Scientist: The target is a DUF2628 domain-containing protein from Mycobacteriales: MTDADAPAQLSPSWRQRFAFFDAYGLPSSSPQGRDAIRALPWRDRIRINSNFWAFVFFPFYFFVKGMWRKGLTWAAVAVALATVGVTLDLSDQIARAVGIGLAAAAMTTANYAYYLHVVKGSQSWNVLEGFGRRSAD

The starting design is a 90-residue minibinder: SKMFELNFTIDWLELLIKMVKAVLKEADDPEDEDVKKLKKALKKLKKNLKKVKKYGKKHDEDDIDVEVLFKFKMKALALKVEEASIKRGD

Structure prediction before any mutation:
Amino acid sequence: MTDADAPAQLSPSWRQRFAFFDAYGLPSSSPQGRDAIRALPWRDRIRINSNFWAFVFFPFYFFVKGMWRKGLTWAAVAVALATVGVTLDLSDQIARAVGIGLAAAAMTTANYAYYLHVVKGSQSWNVLEGFGRRSAD
Amino acid sequence: SKMFELNFTIDWLELLIKMVKAVLKEADDPEDEDVKKLKKALKKLKKNLKKVKKYGKKHDEDDIDVEVLFKFKMKALALKVEEASIKRGD
């Protein structure tokens, strides 16, 4: 019973991460957020800033957590970059770096994406939702 | 190709090692039990990387077994998962 329509069943770790995002948004988005994240124990800083499972199970983690639109976007980006790399005869080293970089990017963005999905009801395709300044949100 | 998969495994392990080093720098608390576990995991990850590199030098592409590469990745994940499983349920 760990589906997306049971937010009251959030693990304590997710509740902590969501509480931080409720109060401050992303840690980097304001001076108050930066001060708040620096005041936390190091475990909590890592939990808020990164999601190891999103790296390990890229891109499937997003599907498991109910963010199927973002999961499809990650997969489509990976396929598109692989296709471009083949078409341009880019080195295997560049192809590997791109694949690993995508997984790392997912690792750093998944927590906030899940917060937007669960708390704000987001159905966005944008895997970087919330990570930039927005004038028309 | 099997050579691509070998080199991908090497690059993947190198990034994982960098991630563990970054966590250790962030923690900056040598008395923490989890910091001690991470230092042990880092040593084991470095040994695992050396074994994968030695495997790649010893075998031609035809001899490379994808299952062996998968086992190296799973061993590395088990070491990292042990660190992360302090909080199960994520």

Where do they meet?

Colleague: On a mostly helical surface. The binder's first helix runs from target Arg96 and Ile100 past Phe55 to Trp42 and Ile46, while its third helix lies against target Phe52, Trp53 and Val56. Acidic binder residues pair with target Arg43, Arg45 and Arg96. Every structure and change in binding described here is predicted rather than measured.

Scientist: What happens with the binder substitutions Glu26Ser, Lys80Val and Asp90Trp? Glu26 forms a salt bridge with target Arg45, Lys80 rests on target Phe52, and the terminal Asp90 grazes target Ser13 and Trp53.

Colleague: That variant is predicted to bind worse than the start. It has no reliable pose, so its contacts are unknown. Removing the charge opposite Arg45 may contribute.

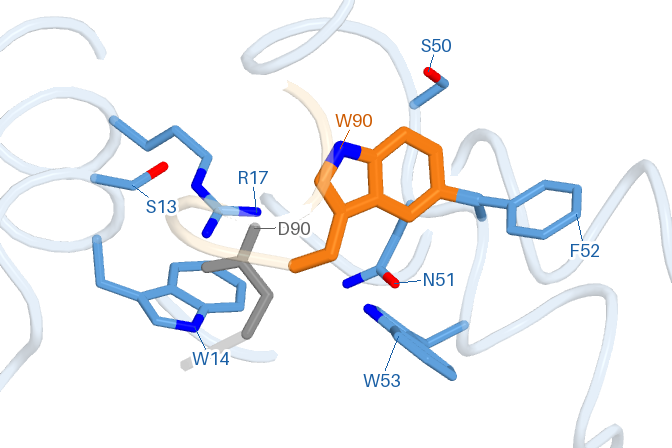
Asp90Trp, with the old side chain gray, the new one orange, and target residues including Ser13, Trp14 and Trp53 blue. Only one of the repeated predictions is pictured each time, with dashes for its possible hydrogen bonds; only those that persist from model to model count as bonds in the text.

Scientist: And Ala27Pro, Leu77Tyr and Val81Ile? Ala27, in a loop, touches target Trp42. On the third helix, Leu77 meets target Val56 and Val81 meets target Trp53.

Colleague: By the score, this is inferior to the start, and its placement is uncertain. The larger side chains might crowd the interface, or proline might distort the loop.

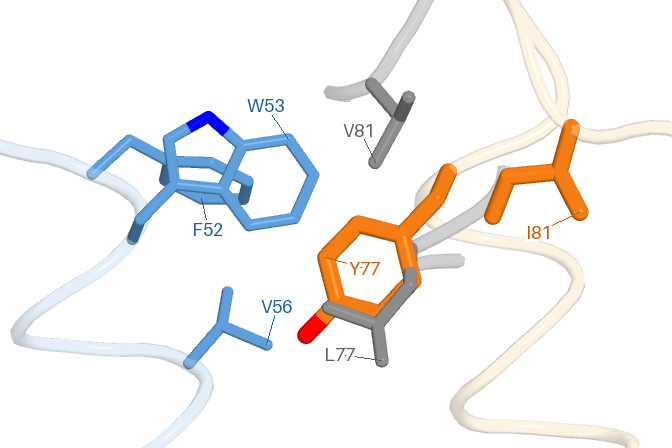
Leu77Tyr and Val81Ile, overlaid on the earlier pose beside target Phe52, Trp53 and Val56.

Scientist: What about Phe4Ile with Gly89Asp? Phe4, early in the first helix, lies against target Asp92, Ala95 and Arg96. Gly89, in the tail, has no lasting contact.

Colleague: The model makes it less likely to bind than the start and gives no dependable pose. Isoleucine may cover that patch less well than a flat ring, though losing the flexible glycine could also matter.

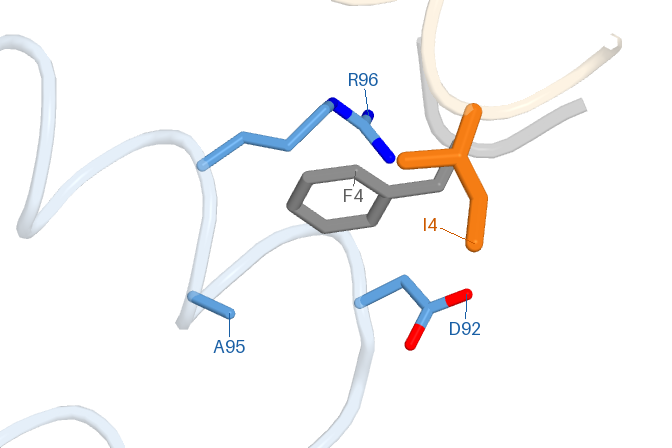
Phe4Ile, overlaid on the earlier pose beside target Asp92, Ala95 and Arg96.

Scientist: Suppose Phe4Thr comes with Met19Trp and Asp90Glu. Phe4 and Asp90 sit as before, and Met19, on the first helix, touches target Phe55 and Met107.

Colleague: Predicted binding is worse than for the start. With no trustworthy pose, I can only suggest that threonine gives up nonpolar surface or that tryptophan is too bulky.

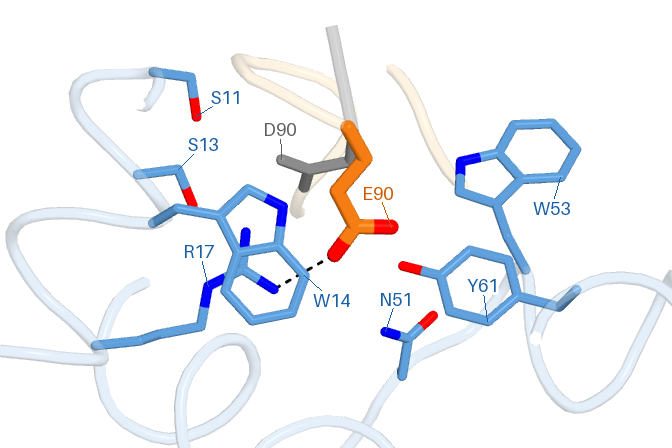
Asp90Glu near target Ser13, Trp14, Arg17 and Trp53.

Scientist: How do Asn7Leu and Asp90Asn fare? Asn7, on the first helix, leans on target Arg96, and Asp90 skims target Ser13 and Trp53.

Colleague: The pair is inferior by the score, so the start remains the working design. The binding geometry is unresolved, leaving no contacts to explain why.

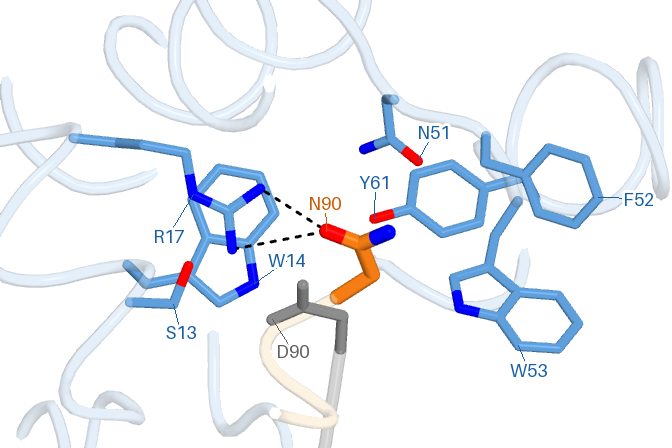
Asp90Asn near target Ser13, Arg17 and Trp53.

Scientist: Take Lys80Ala and Arg88Asn, both on the third helix. Lys80 touches target Phe52, while Arg88 has no consistent partner.

Colleague: This variant is predicted to bind far better and becomes the working design. Ala80 sits against target Val56, and Asn88 hydrogen-bonds to the backbone of target Ser50 and Phe52. Binder Val81 gains target Phe57 and binder Ala84 gains target Phe52, although some contacts go, including binder Leu77 with Val56. Removing long, positive side chains probably lets the helix settle against a hydrophobic surface flanked by arginines, but neither substitution can be credited alone.

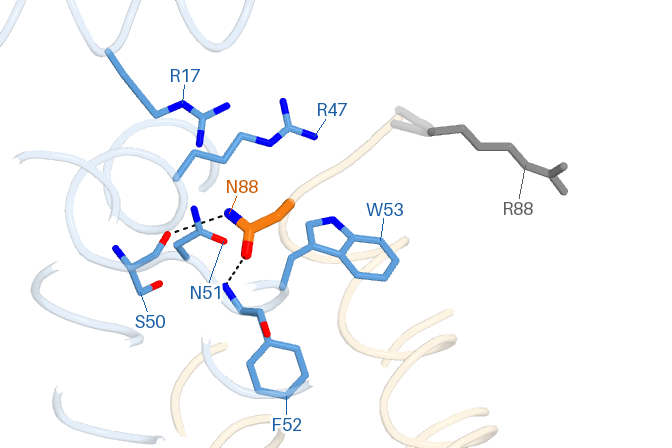
Arg88Asn, with the old binder overlaid on the new pose, near target Ser50, Asn51 and Phe52.

Scientist: What of Val23Ile, Glu83Phe and Lys87Phe? Val23, on the first helix, touches target Trp42 and Ile46. Glu83 and Lys87, on the third, touch target Phe52, and Lys87 makes a backbone hydrogen bond to target Arg47.

Colleague: It is superior to the working design by the score, and all three are carried forward. Ile23 adds target Phe52, and Phe83 stays against that ring. Phe87 keeps the hydrogen bond and spreads across target Trp42, Arg43, Ile46, Arg47 and Phe52. More nonpolar surroundings for Phe52 are a plausible shared benefit.

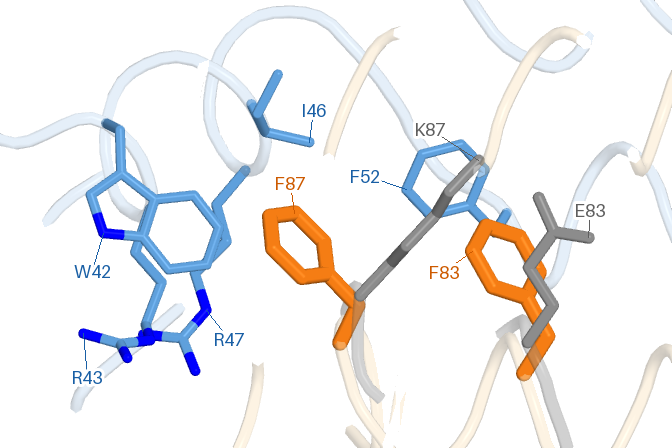
Lys87Phe and Glu83Phe with target Trp42, Ile46, Arg47 and Phe52.

Scientist: And Met19Val with Phe83Tyr? Met19 now reaches target Phe52, Phe55 and Met107, and Phe83 lies on Phe52.

Colleague: That is far less likely to bind than the working design, by the model. Val19 retains only Phe52, which Tyr83 also touches. Valine may leave a gap, or the tyrosine hydroxyl may be poorly accommodated.

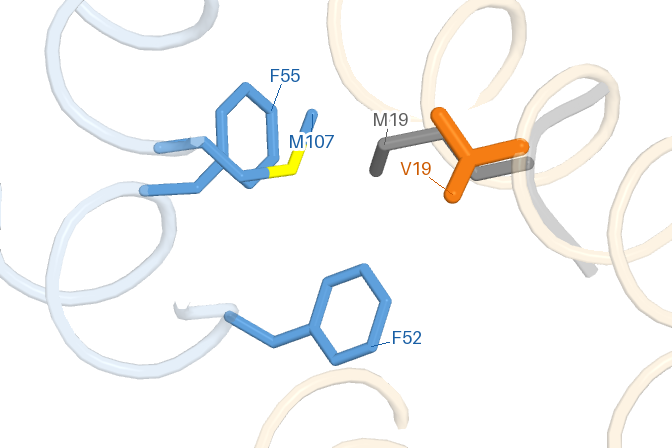
Met19Val with target Phe52, Phe55 and Met107.

Scientist: What do Leu16Val and Asp34Glu do? Leu16, on the first helix, contacts target Phe55. Asp34, on the second, forms a salt bridge with target Arg43.

Colleague: Predicted binding is about the same, so the working design stays. Val16 still touches Phe55, and the longer Glu34 pairs with target Arg47 as well as Arg43. An extra salt bridge may be worth little where water competes for the charges.

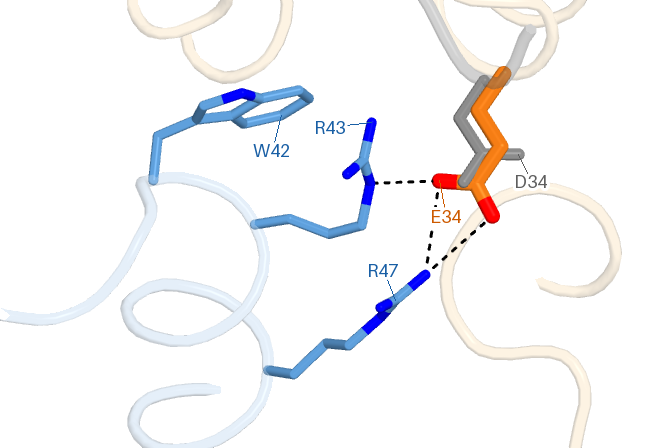
Asp34Glu with target Trp42, Arg43 and Arg47.

Scientist: Consider Leu15Pro, Glu26Asp and Asp34Val. Leu15, midway along the first helix, touches target Phe55 and Ile100. Glu26 and Asp34 pair with target Arg45 and Arg43, respectively.

Colleague: By the score, it is far inferior to the working design. Pro15 keeps only Ile100, Asp26 just brushes target Trp42, and Val34 rests on Trp42 and Arg43. The salt bridges from those positions are gone, and proline, lacking a backbone amide hydrogen, probably disturbs the helix. Either could be responsible.

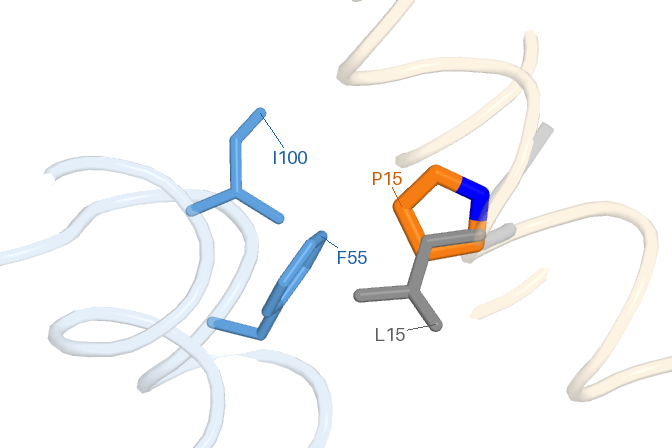
Leu15Pro with target Phe55 and Ile100.

Scientist: What if Met19Val is paired with Asp90Leu? Met19 spans target Phe52, Phe55 and Met107. Asp90 now hydrogen-bonds to target Ser11 and touches target Trp14.

Colleague: The model finds it about as likely to bind as the working design, and neither substitution is kept. Val19 again reaches only Phe52. Leu90 nestles against target Trp53 and Tyr61, with backbone hydrogen bonds to target Trp14, Tyr61 and Lys65. Those gains might offset a cost of valine, or valine might be tolerable and Phe83Tyr the earlier problem.

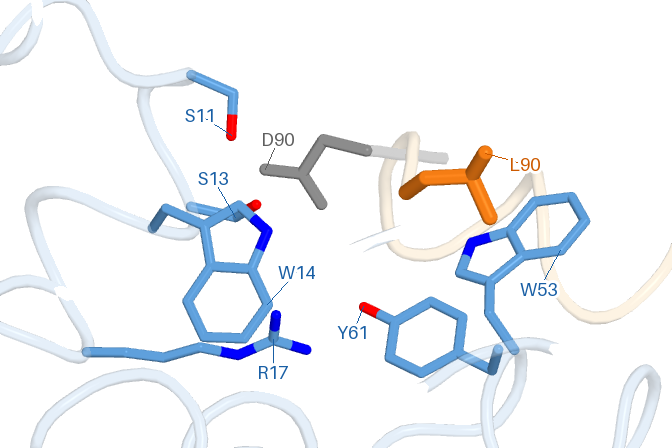
Asp90Leu with target Ser11, Trp14, Trp53 and Tyr61.

Scientist: How about Leu15Ala and Phe87Ala? Leu15 contacts target Phe55 and Ile100, and Phe87 covers target Trp42, Arg43, Ile46, Arg47 and Phe52.

Colleague: This variant is more likely to bind, by the model, and becomes the working design. Ala15 hardly reaches its old partners, and Ala87 keeps only Phe52. Elsewhere, binder Trp12 regains an earlier contact with target Val56, and binder Asn88 recovers its hydrogen bond to the Phe52 backbone. Alanine favors helices, and smaller side chains may let neighbors seat better, but the separate effects are unknown.

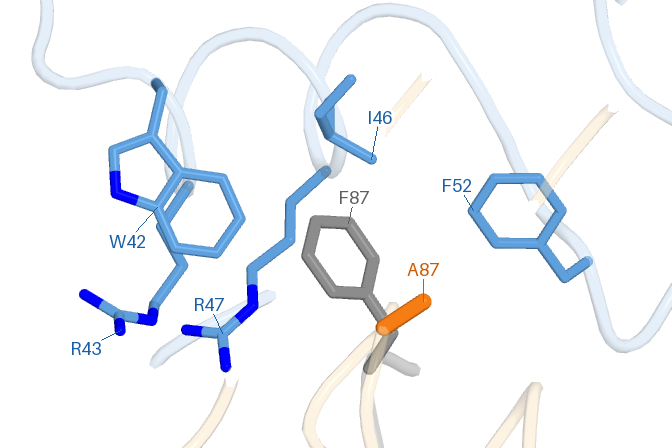
Phe87Ala with target Trp42, Arg43, Ile46, Arg47 and Phe52.

Scientist: And Phe8Asn with Asn88Gln? Phe8, on the first helix, lies against target Arg96 and Ile100. Asn88 bonds to the backbone of target Ser50 and Phe52.

Colleague: It is level with the working design by the score and is not adopted. Asn8 loses Ile100. Gln88 preserves those bonds, adds a backbone hydrogen bond to target Arg47, and touches target Asn51 and Trp53. A loss and a gain may cancel.

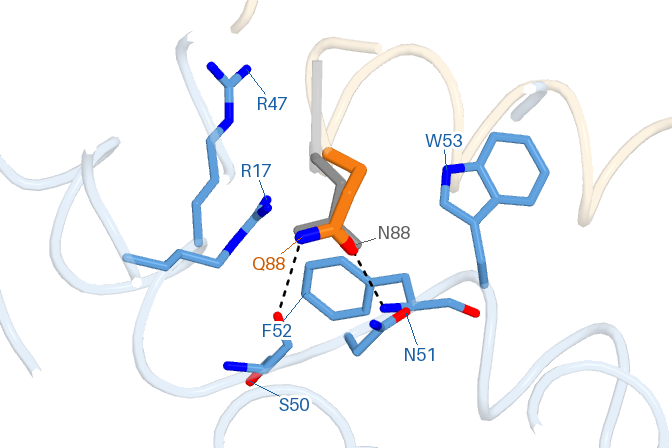
Asn88Gln with target Arg47, Ser50, Asn51, Phe52 and Trp53.

Scientist: What follows from Ala84Ser, Ser85Lys and Asn88Asp, all on the third helix? Ala84 touches target Phe52 and Trp53, Ser85 grazes Trp53, and Asn88 holds the target backbone at Ser50 and Phe52.

Colleague: There is little change in predicted binding, so the working design stands. All three new residues contact Trp53. Asp88 trades the old bonds for a salt bridge with target Arg17 and backbone hydrogen bonds to target Ser13 and Arg47. One polar arrangement seems able to replace another.

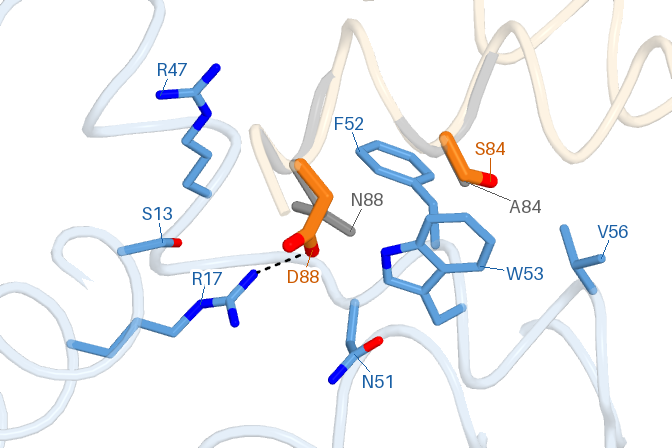
Asn88Asp and Ala84Ser with target Ser13, Arg17, Arg47, Phe52 and Trp53.

Scientist: What about Asn7Val and Ala87Gly? Asn7 touches target Arg96, and Ala87 touches target Phe52.

Colleague: The score puts this on a par with the working design, which is retained. Val7 still meets Arg96, though binder Asp11 no longer packs against it. Gly87 only skims target Ile46, Arg47 and Phe52, suggesting that the side chain at 87 carries little of the interface.

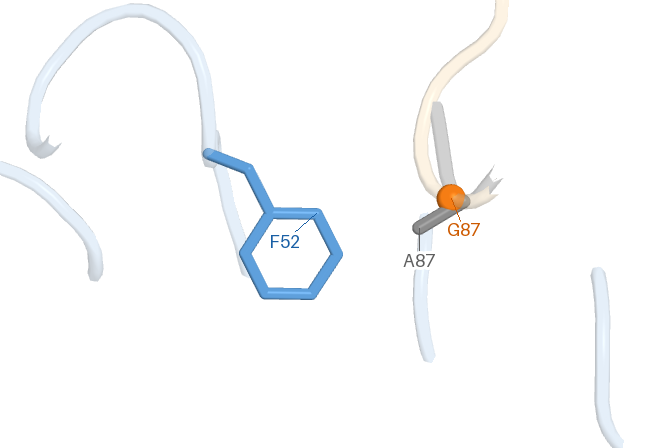
Ala87Gly beside target Phe52.

Scientist: And Met3Lys with Met19Ile? Met3, early in the first helix, makes no persistent target contact. Met19 touches target Phe52, Phe55 and Met107.

Colleague: It is predicted to bind about equally well, and is not carried forward. Lys3 remains without a steady partner, and Ile19 keeps methionine's contacts, though binder Trp12 loses target Val56 and binder Ile23 loses target Trp42. Isoleucine apparently has enough reach to span this patch.

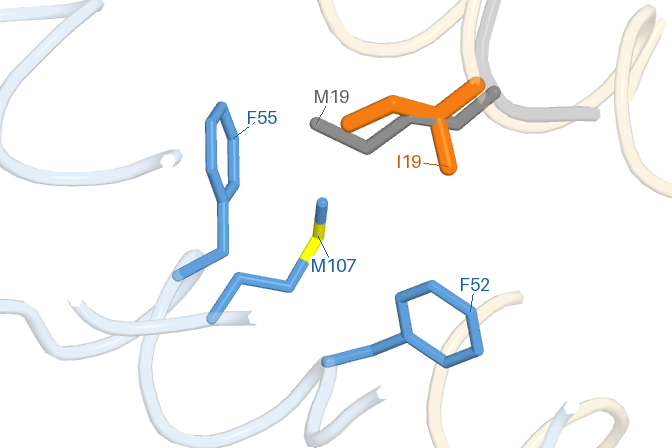
Met19Ile with target Phe52, Phe55 and Met107.

Scientist: Which design is best overall?

Colleague: The one carrying Leu15Ala, Val23Ile, Lys80Ala, Glu83Phe, Lys87Ala and Arg88Asn relative to the start. It is predicted to bind far better than the start, with a confidently modelled interface: SKMFELNFTIDWLEALIKMVKAILKEADDPEDEDVKKLKKALKKLKKNLKKVKKYGKKHDEDDIDVEVLFKFKMKALALAVEFASIANGD

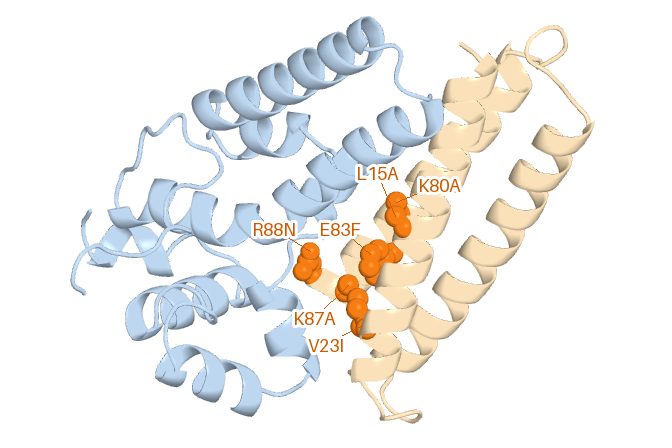
The final complex, with the target pale blue, the binder pale orange, and side chains that differ from the start as orange spheres.

Scientist: So what does this target want from a binder?

Colleague: The predictions favor a nonpolar face with acidic edges. On the first helix, Phe4 and Phe8 lie by target Arg96, while Trp12, Leu16 and Met19 cover target Phe55, and Ile23 meets target Trp42, Ile46 and Phe52. Methionine or isoleucine spans the patch at binder position 19. Binder Asp11 pairs with target Arg96, Glu26 with target Arg45, and Asp32 and Asp34 with target Arg43.

On the third helix, facing target Phe52, Trp53 and Val56, they favor small residues at 80, 84 and 87, phenylalanine at 83, and a polar side chain at 88. They argue against long, charged side chains on that face, proline within the first helix, and giving up Phe4 or the salt bridges, although these lessons all come from combined substitutions. Extra contacts alone do not reliably improve predicted binding.